Side-chain edits to a minibinder against a Butyrivibrio cobalt transporter

The site on this Butyrivibrio cobalt transporter poses a problem of mixed chemistry. Its helices present leucines, methionines and aromatic rings beside histidines and asparagines, so a binder has to cover greasy surface without leaving buried polar groups unpaired. All structures and outcomes here come from computation, not from measurement.

The target, possibly one domain of the protein: MGHDHEHHHEHEHHHHDHEGGTPAEKLHALMNYMVTHNADHTHELEHLAEHVKESGNTEAYDLTMEAVRFYEQGNEVLKKALEKMDK

The starting binder, a helical miniprotein of 69 residues: SQQQEEKYKKELKKQLKIAEYLYNKLVKKGISDDVKELYKFIVKLAESADPETGVPIIMAMNLYLASLQ

Folding the sequences together gives this model.
Amino acid sequence: MGHDHEHHHEHEHHHHDHEGGTPAEKLHALMNYMVTHNADHTHELEHLAEHVKESGNTEAYDLTMEAVRFYEQGNEVLKKALEKMDK
Amino acid sequence: SQQQEEKYKKELKKQLKIAEYLYNKLVKKGISDDVKELYKFIVKLAESADPETGVPIIMAMNLYLASLQ
């Protein structure tokens, strides 16, 4: 049964997985990937800020670290949303 | 404060316009249905939250969308 079954669904049913998963499972997986990916980019920005600080431009460093804080806040909220999606 | 809330509402609108711009560019290049559903979900989530929370949510999505360009 390739569309719903039951089977799977079917019952359940069901296993898969399959490669794609259900729409909800795909959304959860992609959102988790986005959070992880953003954490890497945020960490890179933090390293850049360190170089800016070493160059003596503390104002640019402070602004860059403010951006880092905002990205960290967004990722943390999205992690909490992911936890609620597991229920 | 009300003054702080208005600042975040203004910033949220700005971030949502950036998100729409980045999203539309990806649509023209061809993007997966999964990314389209993520965008719709995150926008709805950010708009349902207080502006102070919604801004970081949209900024996180904008970082991701920018990385896909």
């Amino acid at each position: 049964m390739g569309h719903d079954h039951e089977h799977h669904h079917e019952h359940e049913h069901h296993h898969h997985d399959h490669e794609g998963g259900t729409p909800a499972e795909k959304l959860h997986a992609l959102m988790n990937y986005m959070v992880t990916h953003n954490a890497d980019h945020t960490h890179e920005l933090e390293h850049l800020a360190e170089h800016v600080k070493e160059s003596g431009n503390t104002e640019a460093y402070d602004l860059t670290m403010e951006a880092v804080r905002f990205y960290e806040q967004g990722n943390e909220v999205l992690k909490k949303a992911l936890e609620k999606m597991d229920k | 404060s009300q003054q702080q809330e208005e600042k975040y509402k203004k910033e949220l609108k700005k971030q949502l316009k950036i998100a729409e711009y980045l999203y539309n560019k990806l649509v023209k290049k061809g993007i997966s249905d999964d990314v389209k559903e993520l965008y719709k979900f995150i926008v709805k989530l950010a708009e349902s939250a207080d502006p102070e929370t919604g801004v970081p949510i949209i900024m996180a999505m904008n970082l991701y969308l920018a990385s896909l360009q």

Trial 1 combines M59A and Y64F and leaves predicted binding about unchanged. On the binder's third helix, Met59 lies against target Phe70 and Tyr71, whereas alanine reaches only Phe70. Binder Phe64, lacking the tyrosine hydroxyl, keeps target Tyr33 and Met34 and adds His37, which also gains a hydrogen bond from binder Ser67. Gains and losses may cancel, and neither edit is kept.

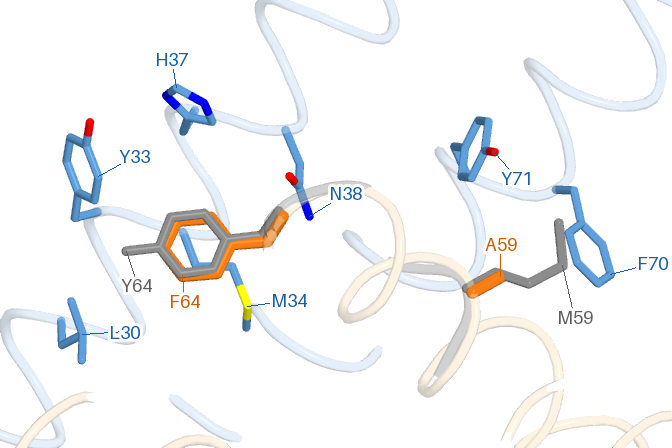
Y64F and M59A near target Tyr33, Met34, His37, Phe70 and Tyr71, with old side chains gray, new ones orange and target residues blue. Throughout, dashed lines are the polar contacts of just the one model drawn; the discussion ignores those that don't recur across predictions.

Trial 2, T53F with Y64F, is also about neutral in the calculation. Binder Phe64 again adds target His37. However, the ring at binder position 53 only grazes target Val77, on which threonine rested, and binder Ala60 loses target Gly74. A larger side chain need not pack more closely, and the starting design stands.

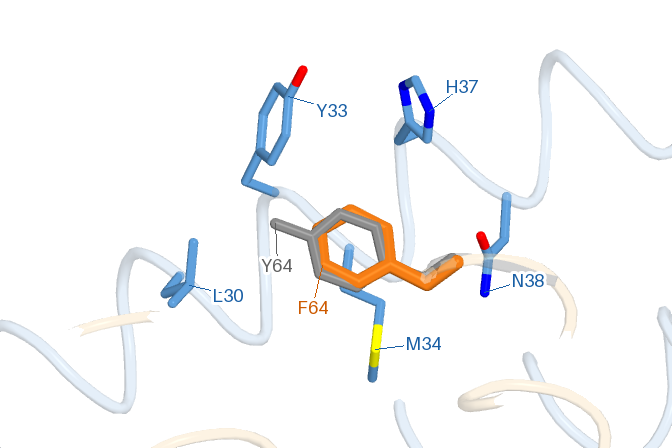
Y64F beside target Tyr33, Met34 and His37.

In trial 3, I42F and L63I are predicted to diminish binding. Ile42, on the binder's second helix, originally meets target Met31 and Met34, while binder Leu63 meets target Asn38, His41 and Tyr71. The variant cannot be placed reliably, so its contacts are unknown. Both edits preserve hydrophobicity, which suggests a problem of shape, from either the bulky ring or the shifted branch.

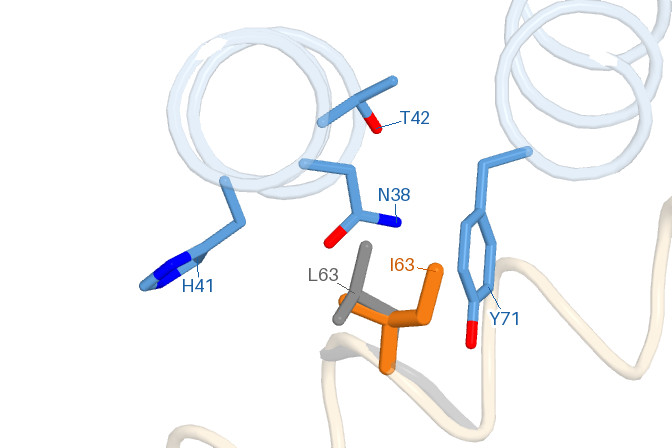
L63I laid onto the earlier pose, near target Asn38, His41 and Tyr71.

Trial 4 pairs Y64F with S67T and is predicted to boost binding greatly. Binder Ser67 only brushes target His37 and His41, but threonine, one methyl group larger, packs against both and hydrogen-bonds to His37. Binder Phe64 reaches that same histidine, and binder Val55 gains target Phe70. Closer packing around the histidines may explain the gain, although neither edit is tested alone. This becomes the best design so far.

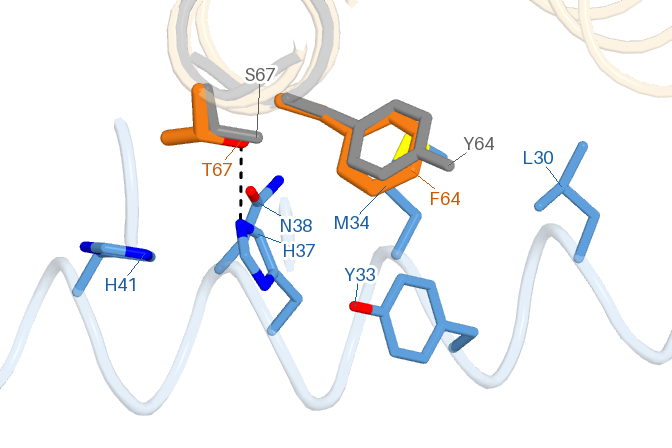
Y64F and S67T with target Tyr33, Met34, His37 and His41.

The calculation strongly disfavors L38V with L63Q in trial 5. Binder Leu38, on the second helix, spans a nonpolar patch of target Leu27, Leu30, Met31 and Met34. No dependable pose emerges after the edits. Valine may be too short to fill that patch, and glutamine puts a polar amide where binder Leu63 covers target Tyr71.

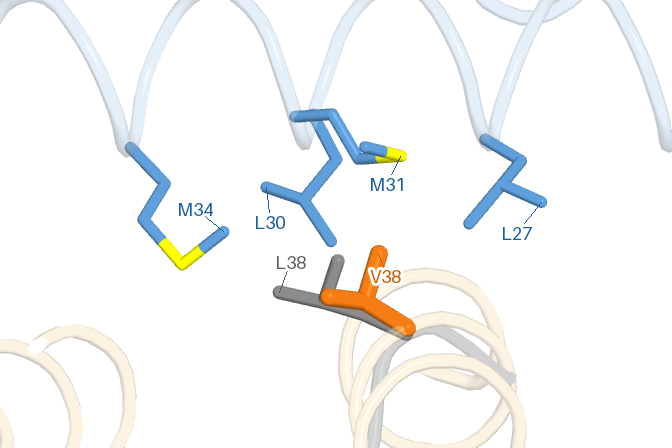
L38V overlaid on the earlier pose, with target Leu27, Leu30, Met31 and Met34.

With F41K and F64H, the design in trial 6 is predicted to bind far worse. Binder Phe41 had covered target Leu27, Met31 and Met85, and binder Phe64 had covered target Tyr33, Met34 and His37. The new arrangement is uncertain, but burying a charged lysine or a polar imidazole against these largely nonpolar surfaces is plausibly costly.

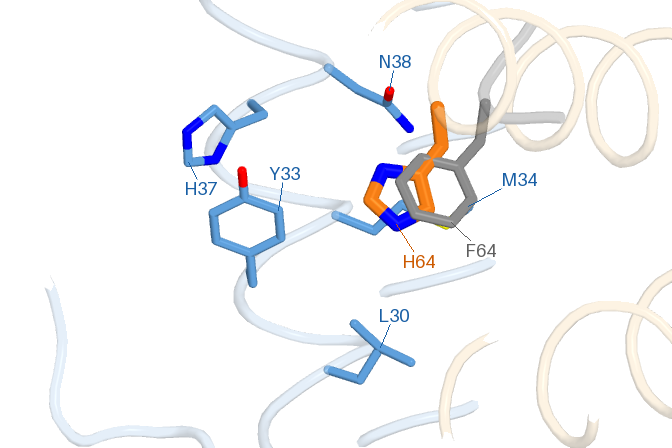
F64H beside target Tyr33, Met34 and His37.

Trial 7 introduces E37K and M59A, which sharply diminish predicted binding. Binder residue 37 remains peripheral, skimming target Leu27 and now Pro23. Binder Ala59 loses target Phe70 and scarcely reaches Tyr71, and binder Tyr8 also leaves Phe70, although binder Ile42 gains target Met31. Uncovering the aromatic pair may matter, but M59A was tolerated in trial 1, so the charge reversal or the different background may contribute.

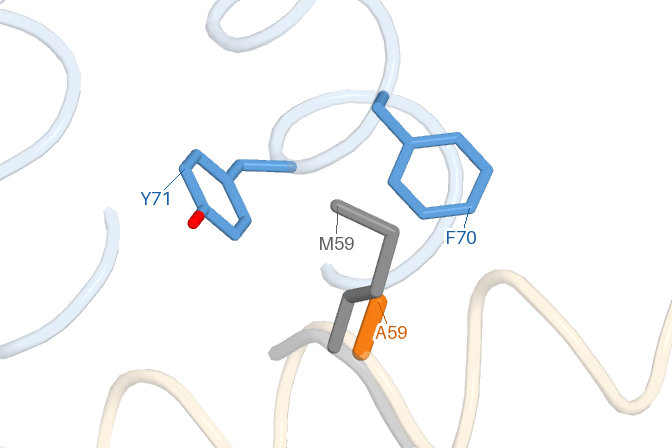
M59A opposite target Phe70 and Tyr71.

In trial 8, L38A with I57N is heavily disfavored by the calculation. The variant has no trustworthy placement. Alanine presumably leaves a gap where binder Leu38 filled the target's leucine and methionine patch, while asparagine is a polar substitute for binder Ile57 against target Val77.

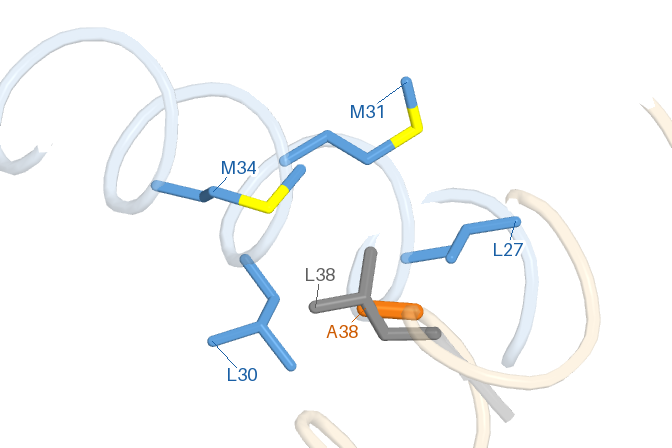
L38A laid onto the earlier pose, among target Leu27, Leu30, Met31 and Met34.

Trial 9 makes I57V and T67S, and the result is predicted to bind better. Binder Val57, though smaller, still rests on target Val77. Binder Ser67 retains the hydrogen bond to target His37 but gives up threonine's packing on His37 and His41. These contacts do not explain the improvement, but threonine is evidently dispensable here. Both edits enter the best design so far, which now differs from the start by I57V and Y64F.

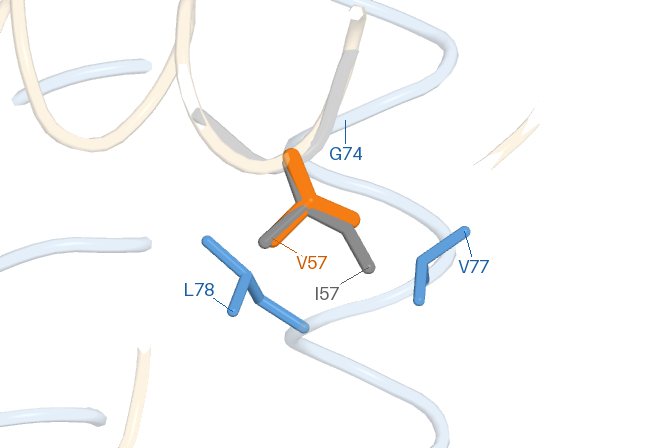
I57V near target Gly74, Val77 and Leu78.

Trial 10 brings together L38A, V57I, L63V and F64E, with a large fall in predicted binding. Two interface leucines of the binder shrink, and a carboxylate replaces the ring that lay on target Tyr33, Met34 and His37. Lost hydrophobic packing is a likely cause, though four edits and an unresolved pose prevent blaming any one.

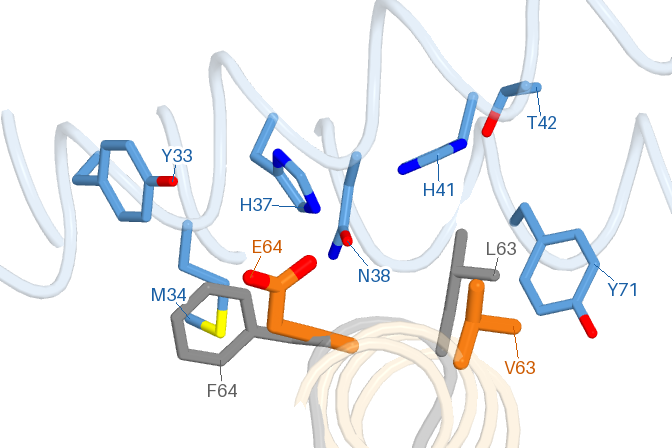
F64E and L63V superimposed on the earlier pose, with target Tyr33, Met34, His37, His41 and Tyr71.

In trial 11, E37L and F64L are predicted to diminish binding greatly. Binder Leu37 now packs against target Leu27, which glutamate hardly reached, and binder Met61 gains target Met34. Binder Leu64 holds target Met34 and His37 but loses Tyr33. The contact between aromatic rings may be worth more than the added aliphatic packing, though losing the glutamate could also count.

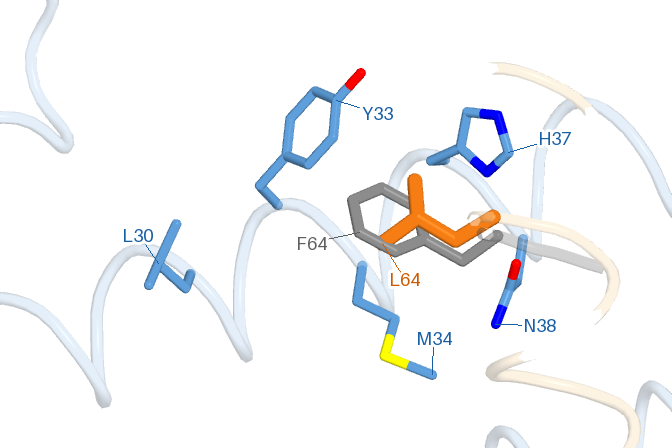
F64L beside target Tyr33, Met34 and His37.

Trial 12, F41L with F64V, likewise gives a design predicted to bind much worse. The two binder rings had covered the regions around target Met31 and Tyr33, respectively, and without them the complex is not modelled with confidence. Both replacements are nonpolar, so size or flatness probably matters at one or both positions.

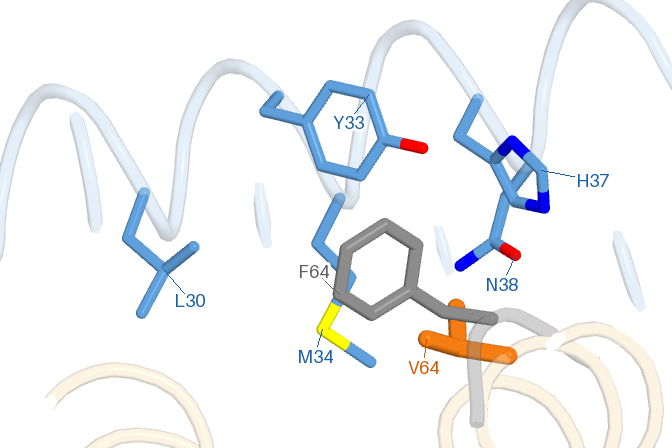
F64V near target Tyr33, Met34 and His37.

The combination of Y8M, D34E, L63H and F64Y in trial 13 is strongly disfavored by the calculation. Beforehand, binder Tyr8 grazes target Phe70 and binder Asp34 lies against target Lys26; afterwards no contacts can be assigned. Tyr64 was compatible with the starting interface, so a polar histidine replacing binder Leu63 between target Asn38, His41 and Tyr71 is a plausible, unproven cause.

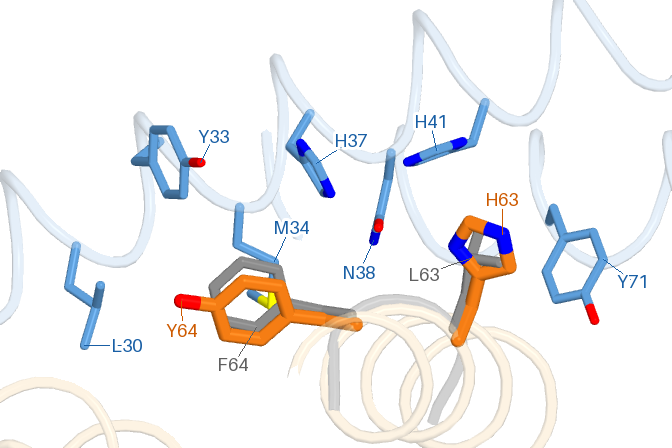
F64Y and L63H laid onto the earlier pose, with target Tyr33, His37, Asn38, His41 and Tyr71.

Trial 14 applies K7R, E11I, V57I and A60E, which together boost predicted binding. Binder Ala60 offered a backbone hydrogen bond to target Asn38 and a contact with Gly74. Glutamate keeps both, adds another hydrogen bond to target Asn38 and extends to Asn75 and Leu78. Binder Ile57 stays on target Val77, binder Met61 gains target Met34, and Arg7 and Ile11 on the binder's first helix make no lasting target contact. Pairing a carboxylate with the target's amide is the most visible explanation, though it is not isolated. All four edits pass into the best design so far.

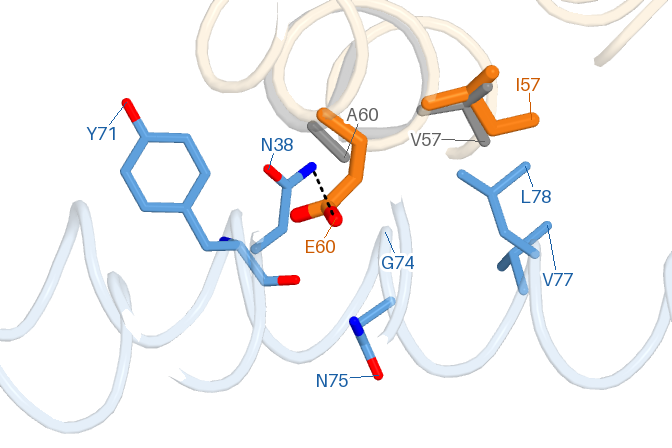
A60E and V57I with target Asn38, Gly74, Asn75, Val77 and Leu78.

In trial 15, E37D and I42A steeply diminish predicted binding. Binder residue 37 keeps its charge and its glancing contact with target Leu27. Binder Ile42 had bridged target Met31, Met34 and Leu78, whereas alanine holds none of them, making this lost packing the likelier cause.

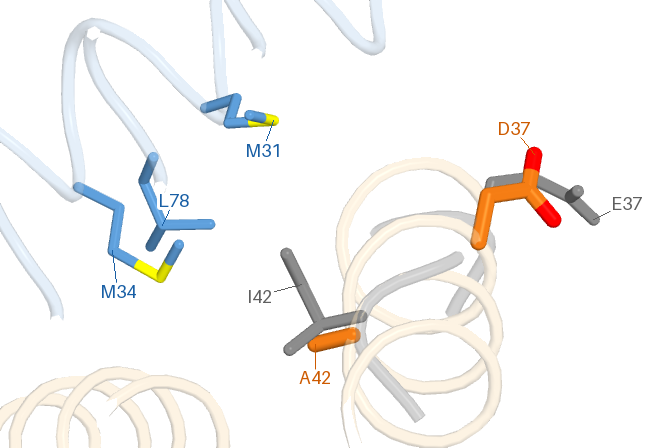
I42A and E37D, shown with target Met31, Met34 and Leu78.

Trial 16 combines V35I, E37M, L38D and S67Y and is predicted to bind far worse. Binder residues 35, 37 and 67 had touched the target only lightly, while Leu38 sat amid its leucine and methionine patch. No reliable pose results. A charged aspartate seems especially ill suited to that patch, although the bulky tyrosine could also interfere.

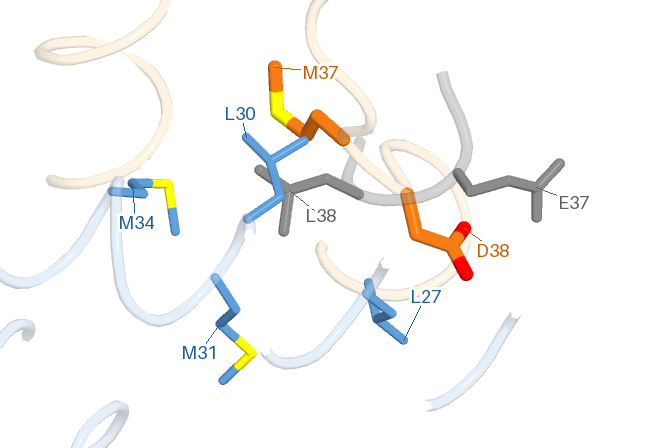
L38D and E37M overlaid on the earlier pose, near target Leu27, Leu30, Met31 and Met34.

The best design overall comes from trial 14 and carries K7R, E11I, A60E and Y64F relative to the start. It is predicted to bind far better than the starting binder, and its interface is modelled with confidence.

Its sequence: SQQQEERYKKILKKQLKIAEYLYNKLVKKGISDDVKELYKFIVKLAESADPETGVPIIMEMNLFLASLQ

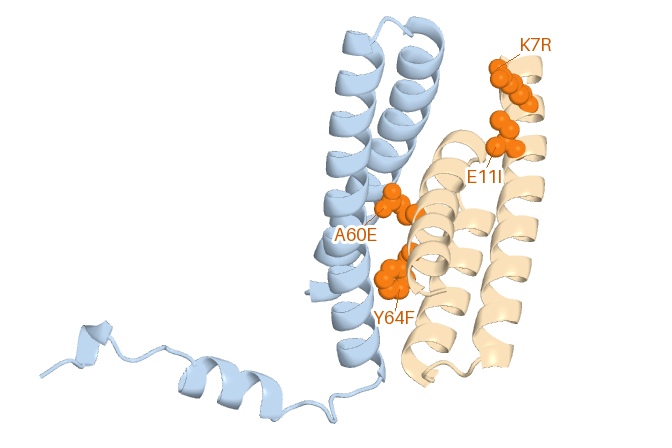
The final complex, with the target pale blue, the binder pale orange and side chains that differ from the start as orange spheres.

For this target, the predictions favor large nonpolar side chains on the binder's second helix, with Leu38, Phe41 and Ile42 covering the patch around target Leu27, Met31 and Met34. On the third helix they favor Phe64 against target Tyr33, Met34 and His37, Leu63 and Met59 around target Tyr71, and isoleucine or valine at position 57 against target Val77. Polar groups appear to fit where they find a partner, as binder Glu60 does with target Asn38, and binder position 67 accommodates a small hydroxyl-bearing residue. Although the evidence comes from combined edits, the calculations argue against shrinking the binder's hydrophobic anchors at 38, 41, 42, 63 and 64, making them polar or charged, or exchanging the two phenylalanines for aliphatic side chains.